# Side-chain changes in a minibinder against a Fusobacterium phosphoesterase

The target was a phosphoesterase from Fusobacterium.

Target sequence: MKILFITDSHRHFSFLVEMMEKEKPQRVFAMGDYTKDFEELSYLYSEIPFEIVKGNCDFWDSHFSEEKIIFLEGKRIFLTHGHLYGVKSSYDSLREMGRKMKCDIILFGHTHREFLEEKDMILANPGAAQDGKYGILDLQKEK

Starting minibinder, 63 residues: QVLAEIRADGLRLALVRGDFPIAPYERDPSLSRDERVEALVERVRERRGDAAAERLRRYRRAQ

Structure prediction before any mutation:
């Protein structure tokens, strides 16, 4: 299962279209800033399931939740923008929450900086979509 | 361009930087809002066809 994960689009909608056309994912996970961009993308690709959470710039958007836990192919995936966990200062609060929730993967944004760490869990920020950066998560089907 | 990658049991995760064209129609100060919308609609038409382009136009114009 091929998943595109994106964050921090900040009105750069055309990059999102390019990412979708290049990667042709089966699912999209979007970590906010701006939920409006990801919502529009979901209308354009209505055949593809989207999971969207709010960023700090989306605080007024009551349509979307602030975070989600998704279970796919035996993996527990935590989606958050990261701003509620102080990720611009440290990843410690985010790691502790991931351990508490027994997540395998945490996908986040907010910092506009790509980050990838594999320890007791995977912690990933793809960088900002406004800069043409994104992530791909391939999950092998559980036997 | 793959910036970083993990391969683990039953998964692959990659961070990627795309070499996408700058979207001048979205940030060009010489274009009006309507001109930017029409340029984006035509880009979508090329990529997704007429039905998707018209759906996007209606959504953008209604906002």
């Amino acid at each position: 299962m091929k998943i595109l994960f994106i964050t921090d689009s900040h009105r750069h909608f055309s990059f999102l279209v390019e990412m979708m056309e290049k990667e042709k994912p089966q699912r999209v996970f979007a970590m906010g800033d701006y939920t409006k961009d990801f919502e529009e993308l979901s209308y354009l690709y209505s055949e593809i399931p989207f999971e969207i959470v709010k960023g700090n710039c989306d605080f007024w958007d009551s349509h979307f939740s602030e975070e989600k836990i998704i279970f796919l192919e035996g993996k527990r995936i935590f989606l958050t923008h990261g701003h509620l966990y102080g990720v611009k200062s440290s990843y410690d609060s985010l790691r502790e929450m991931g351990r508490k929730m027994k997540c395998d993967i945490i996908l986040f944004g907010h910092t506009h900086r790509e980050f990838l760490e594999e320890k007791d869990m995977i912690l990933a920020n793809p960088g900002a979509a406004q800069d043409g950066k994104y992530g791909i998560l391939d999950l092998q089907k559980e036997k | 361009q793959v910036l970083a990658e993990i391969r683990a049991d039953g998964l692959r995760l990659a961070l990627v930087r795309g070499d996408f064209p700058i979207a001048p129609y979205e940030r060009d100060p010489s274009l009006s809002r309507d001109e930017r919308v029409e340029a984006l609609v035509e880009r979508v038409r090329e990529r997704r066809g007429d039905a998707a382009a018209e759906r996007l136009r209606r959504y953008r114009r209604a906002q």

Every structure and binding effect described here was computed, and nothing was measured.

## Mutant 1: Arg43 to Phe

Changing Arg43 to Phe in the binder's first helix raised predicted affinity over the starting design. The arginine had formed a salt bridge with target Glu18. The phenylalanine lay against Ser14, Val17 and Glu18 on the same target helix, suggesting that covering this patch with a ring was worth more than the charge pair. Binder Glu26 also gained a hydrogen bond to the backbone of target Phe13. This mutant became the incumbent.

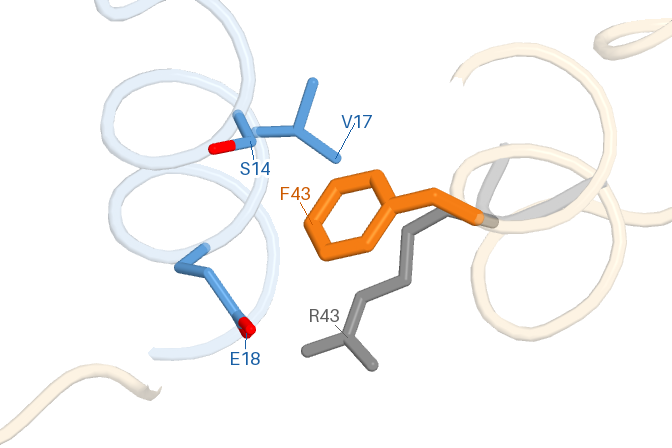
Arg43 to Phe, with the old side chain in gray, the new one in orange, and target Ser14, Val17 and Glu18 in blue. Dashes in these pictures mark polar contacts in a single prediction; the text follows the consensus of the predictions, so the two can differ.

## Mutant 2: Phe43 to Ile and Val44 to Ala

With Phe43 changed to Ile and its helix neighbor Val44 to Ala, the binder was predicted to bind more weakly. Ile43 made no lasting contact with the target, whereas Ala44 still reached target Leu44 as the valine had. Losing the ring's cover of target Ser14, Val17 and Glu18 was a plausible cause, although the changes were not tested separately. The incumbent stayed.

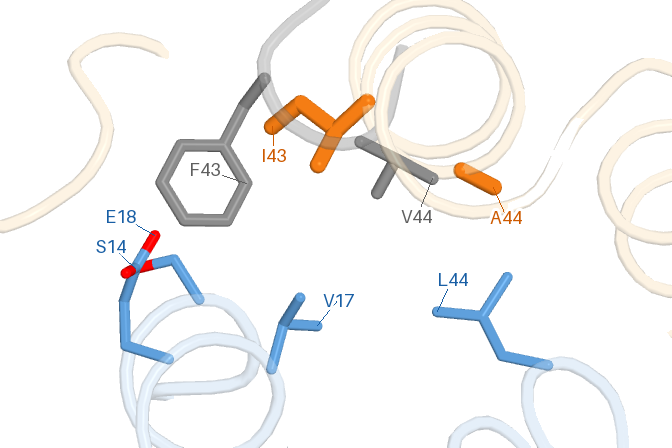
Phe43 to Ile and Val44 to Ala, with target Ser14, Val17, Glu18 and Leu44.

## Mutant 3: Leu13 to Asn and Phe20 to Tyr

Leu13 to Asn, in the second strand, and Phe20 to Tyr, in the following loop, together gave a large predicted loss and were dropped. Leu13 had nestled among target Phe5, Leu116, Ala124 and Leu137, and Phe20 among target Phe15, Glu18, Met19, Gly132 and Tyr134. The mutant could not be placed reliably on the target, so its contacts were unknown. Both changes brought polar groups to largely hydrophobic sites, where shedding water would probably be costly.

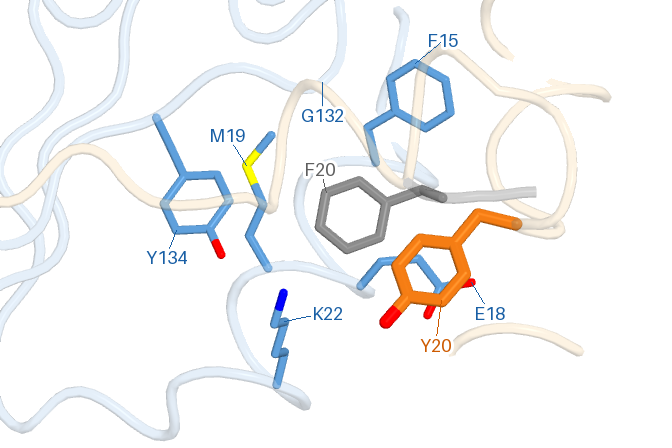
Phe20 to Tyr, overlaid on the incumbent's pose, with target Phe15, Glu18, Met19, Lys22, Gly132 and Tyr134.

## Mutant 4: Arg48 to Lys

Arg48 to Lys, in the first helix, left predicted affinity about the same. The arginine had rested on target Glu21 and Tyr45 and formed salt bridges with Glu21 and Glu47. Lysine preserved the positive charge but kept only the Tyr45 contact, which implied that those particular bridges added little. Arg48 was retained.

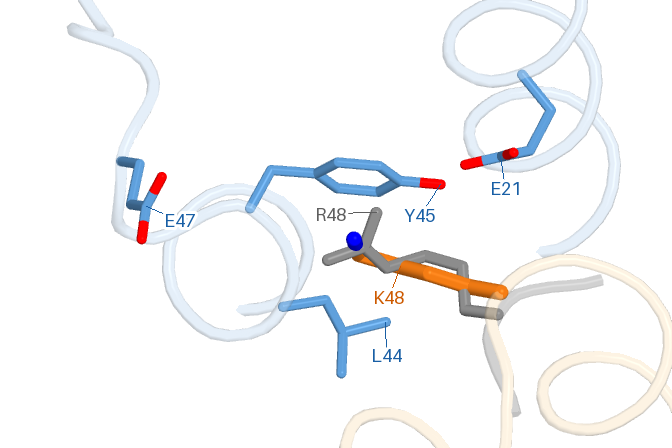
Arg48 to Lys, with target Glu21, Leu44, Tyr45 and Glu47.

## Mutant 5: Arg55 to Lys

A binder with Arg55 changed to Lys, in the second helix, was predicted to bind more tightly. Both side chains lay against target Tyr43. Arginine had donated a hydrogen bond to the backbone of target Leu44, while lysine bonded instead to the Tyr43 backbone and to Ser46. The shorter side chain may have placed its charge better where this target helix gives way to a loop. Lys55 joined Phe43 in the new incumbent.

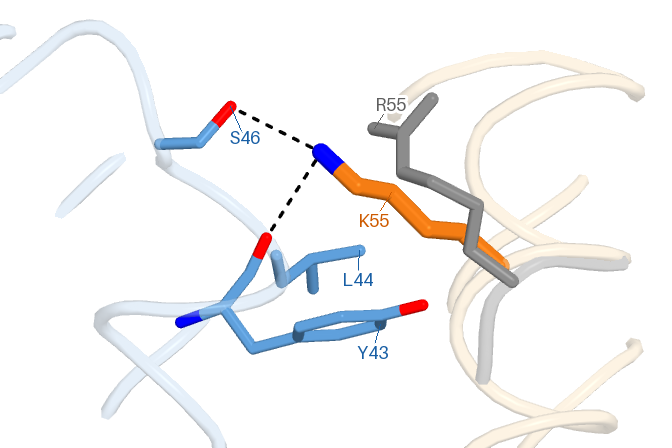
Arg55 to Lys, with target Tyr43, Leu44 and Ser46.

## Mutant 6: Leu11 to Asp and Arg47 to Asn

When Leu11 went to Asp in the second strand and Arg47 to Asn in the first helix, predicted affinity fell sharply. Leu11 had touched target Ile122, Leu137 and Leu139. Of these, Asp11 kept only Leu139, though it added a salt bridge with target Lys75 and a hydrogen bond to the Gln140 backbone. Binder Gly10 lost its own backbone bond to Gln140.

Asn47 gave up the salt bridge with target Glu18 and merely grazed Val17 and Glu21. The new polar contacts apparently could not repay the combined losses, and neither change was kept.

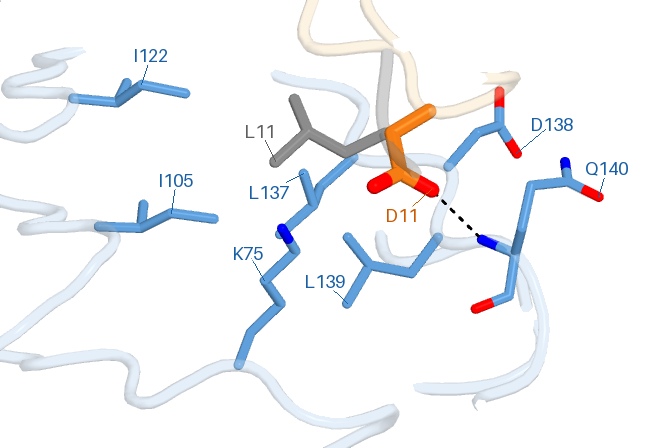
Leu11 to Asp, with target residues including Lys75, Ile122, Leu137, Leu139 and Gln140.

## Mutant 7: Arg48 to Tyr and Lys55 to Ile

The mutant pairing Arg48 to Tyr with Lys55 to Ile ranked far lower than the incumbent and was set aside. Tyr48 met target Val17 and Glu21 and hydrogen-bonded to Glu18, but the Glu21 salt bridge and Tyr45 contact disappeared. Ile55 could not reproduce lysine's hydrogen bonds and only brushed target Tyr43 and Leu44. Removing a positive charge from each helix may also have hurt beside this glutamate-rich surface.

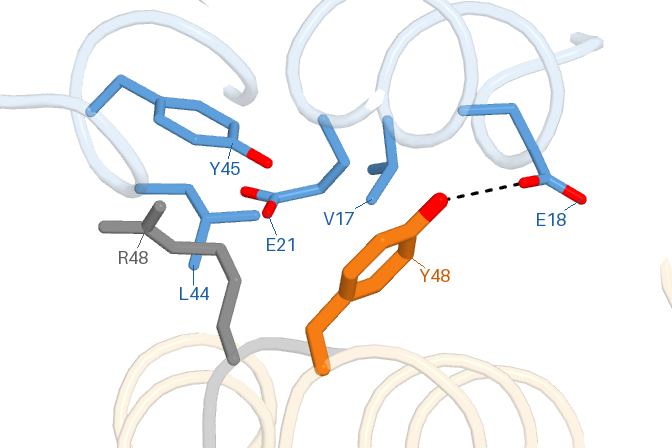
Arg48 to Tyr, with target Val17, Glu18, Glu21, Leu44 and Tyr45.

## Mutant 8: Arg48 to Lys alongside Lys55

Arg48 to Lys, now in a binder carrying Lys55, made no appreciable difference to predicted affinity. Lys48 stayed against target Glu21 and Tyr45 without forming arginine's salt bridge to Glu21. As in mutant 4, either long, basic side chain seemed adequate. The incumbent kept its arginine.

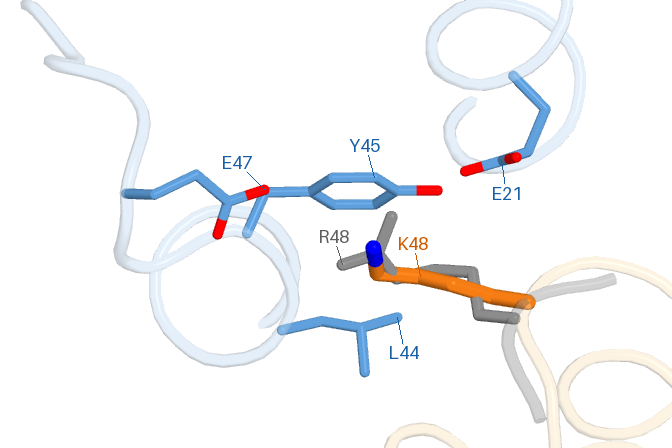
Arg48 to Lys, beside target Glu21, Leu44, Tyr45 and Glu47.

## Mutant 9: Leu13 to Trp and Arg17 to Trp

With both Leu13 and Arg17 changed to Trp in the second strand, predicted affinity was much lower. Trp13 kept target Leu137 but lost Phe5, Leu116 and Ala124, while position 17 moved from target Lys133 to Glu114. Binder Leu3, Leu11 and Leu15 also lost some packing. The bulky rings may have kept the strands from seating closely, though neither could be blamed alone. Both were discarded.

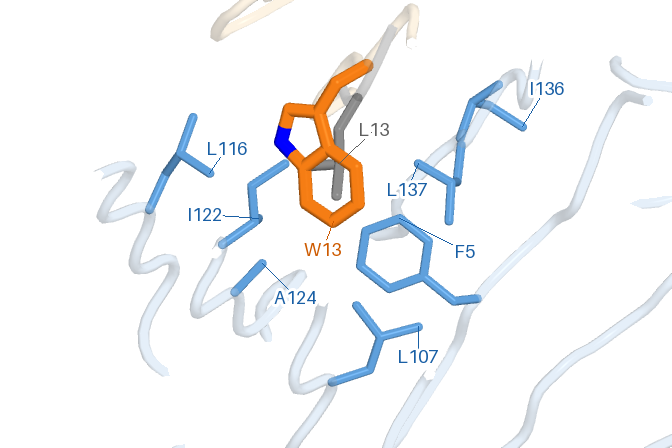
Leu13 to Trp, with target residues including Phe5, Leu116, Ala124 and Leu137.

## Mutant 10: Val16 to Pro

Val16 to Pro, also in the second strand, produced a predicted loss. Valine had both touched target Tyr134 and shared a backbone hydrogen bond with it. Proline contacted Tyr134 and Ile136, but the bond was gone. Because proline has no amide hydrogen to donate, it probably interrupted the pairing of binder and target strands. Val16 remained.

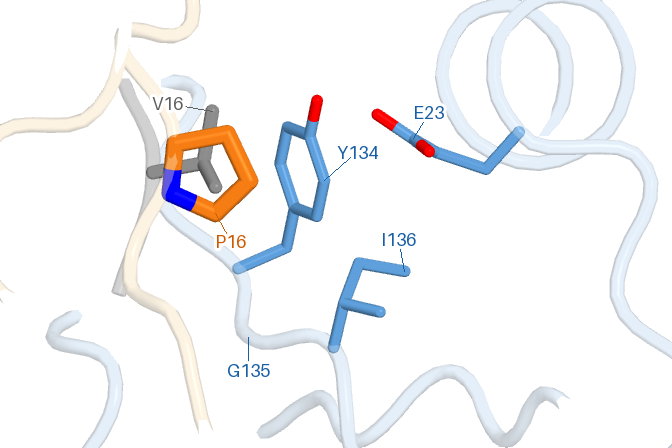
Val16 to Pro, with target Glu23, Tyr134, Gly135 and Ile136.

## Mutant 11: Ile6 to Val

After Ile6 was shortened to Val in the first strand, predicted affinity held about level. Valine reached target Leu116, Glu118 and Ile122 just as isoleucine had, so the extra carbon appeared dispensable. Binder Leu11 picked up contacts with target Lys75 and Ile105 without evident benefit. The change was not adopted.

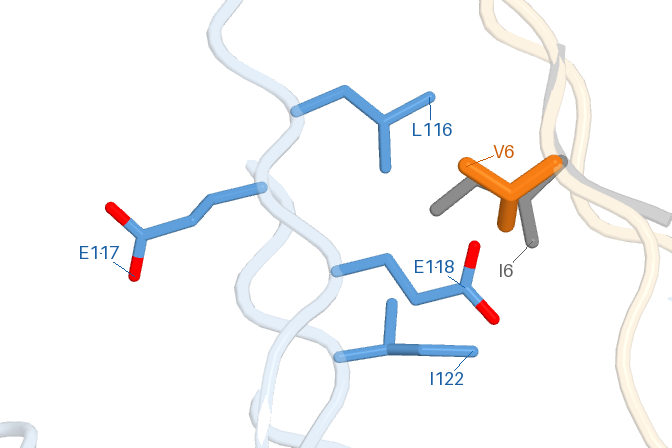
Ile6 to Val, with target Leu116, Glu117, Glu118 and Ile122.

## Mutant 12: Ala4 to Gly and Arg12 to Gln

Ala4 to Gly in the first strand, combined with Arg12 to Gln in the second, ranked about even with the incumbent. Glycine nearly lost alanine's contact with target Leu116. Gln12 gave up the salt bridge to target Asp138 but preserved the backbone hydrogen bond, suggesting that the main chain mattered more here than the charge. The incumbent stood.

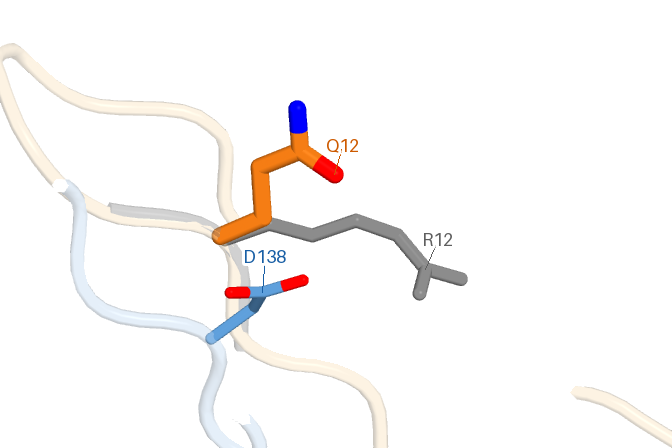
Arg12 to Gln, with target Asp138.

## Mutant 13: Gly18 to Ser and Arg48 to Phe

Changing Gly18 to Ser, just beyond the second strand, and Arg48 to Phe gave a mutant predicted to bind far more weakly. Ser18 kept the backbone bond with target Gly132 and added a hydrogen bond to Lys22, so its contacts offered no explanation.

Phe48 left target Glu21 and lay against Val17, Leu44 and Tyr45, while binder Lys55 lost its hydrogen bonds to target Tyr43 and Ser46. The ring may have disturbed the seating of the helices, but an effect of replacing the flexible glycine could not be excluded. Neither change went forward.

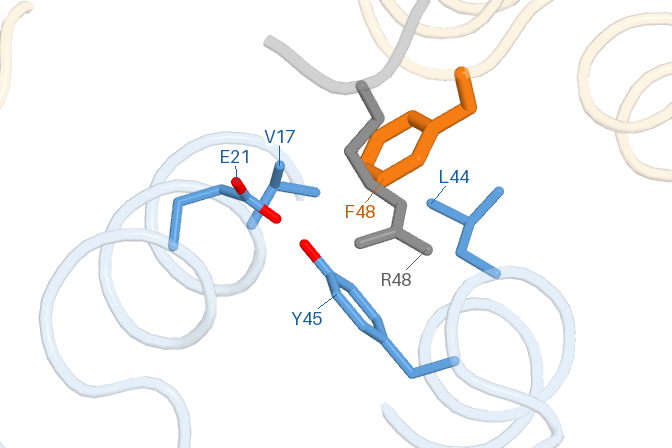
Arg48 to Phe, with target Val17, Glu21, Leu44 and Tyr45.

## Mutant 14: Ala23 to Phe and Arg27 to Asn

Ala23 to Phe and Arg27 to Asn, both in the loop before the first helix, brought a predicted gain. Phe23 settled against target Ser14, which alanine had scarcely reached. Asn27 exchanged arginine's contact with target His12 for a hydrogen bond to the backbone of target Arg11, and binder Glu26 now leaned on His12. Fuller packing, the new bond or less positive charge near Arg11 could each have helped. Both changes entered the incumbent.

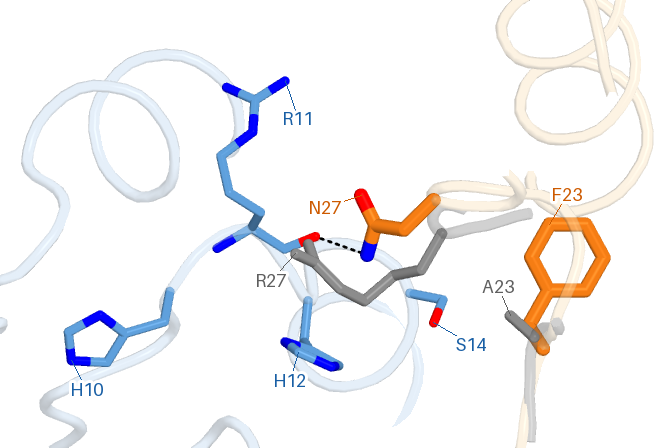
Ala23 to Phe and Arg27 to Asn, with target His10, Arg11, His12 and Ser14.

## Mutant 15: Ala4 to Val

Ala4 to Val yielded neither a clear predicted gain nor a loss. The larger side chain touched target Leu116, as alanine had, and found no further partner. Taken with the glycine in mutant 12, this suggested that the strand position tolerated a range of small residues. Ala4 stayed in place.

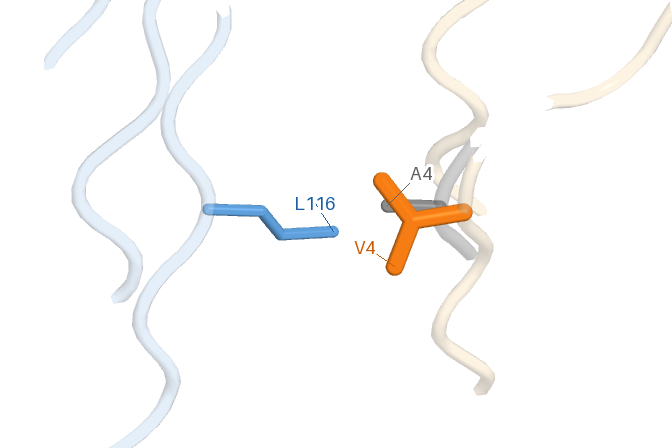
Ala4 to Val, with target Leu116.

## Mutant 16: Ile6 to Met and Tyr59 to His

With Ile6 changed to Met and Tyr59, in the second helix, to His, predicted affinity was essentially unchanged. Met6 still covered target Leu116, Glu118 and Ile122. His59 kept tyrosine's contacts with target Glu40 and Tyr43 and added a hydrogen bond to Glu40. Any benefit may have been offset elsewhere, as binder Leu15 parted from target Leu116 and binder Lys55 from target Leu44. The incumbent was retained.

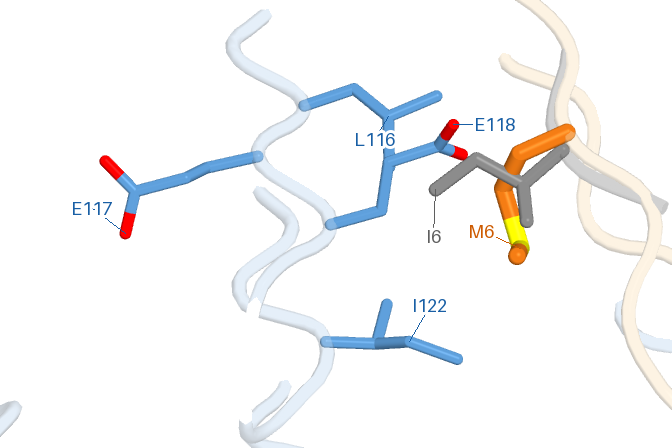
Ile6 to Met, with target Leu116, Glu117, Glu118 and Ile122.

## The final design and what the target favored

The best design was mutant 14, carrying Ala23 to Phe, Arg27 to Asn, Arg43 to Phe and Arg55 to Lys. It was predicted to bind far more tightly than the start, and its interface was modelled with confidence.

Final sequence: QVLAEIRADGLRLALVRGDFPIFPYENDPSLSRDERVEALVEFVRERRGDAAAEKLRRYRRAQ

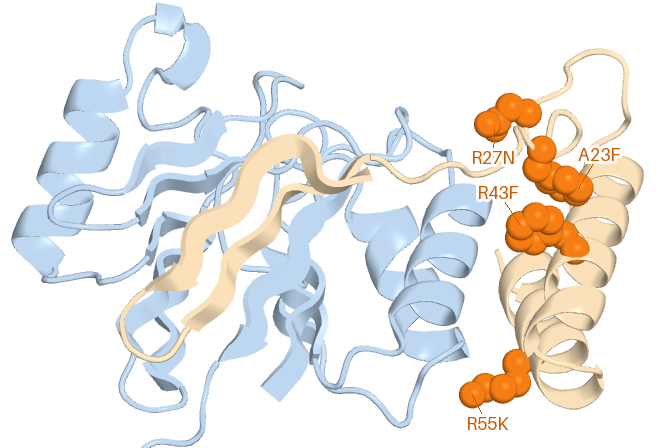
The final complex, with the target in pale blue, the binder in pale orange, and side chains that differ from the start as orange spheres.

The predictions favored a binder whose backbone, from Gly10 to Gly18, paired with the target between Gln140 and Gly132. Around this pairing, binder Leu11, Leu13, Leu15 and Phe20 supplied hydrophobic packing, although Leu15 was never varied. Facing the target's helices, the preferred binder residues were an aromatic ring at 43, lysine at 55 and either arginine or lysine at 48, with Arg47 bridging to target Glu18. Phe23 and Asn27 were favored as a pair in the loop. Binder positions 4, 6, 12 and 59 accepted the modest changes tried.

The predictions argued against proline at 16 in the pairing strand. They also disfavored mutants with polar residues at 11, 13 and 20, tryptophans at 13 and 17, smaller residues at 43 and 44, or an aromatic ring at 48, as well as the accompanying Ser18, Asn47 and Ile55. All of those came in double mutants, so their individual costs remained uncertain. Overall, intact strand pairing and well-fitted hydrophobic side chains appeared to matter more to predicted affinity than simply adding salt bridges.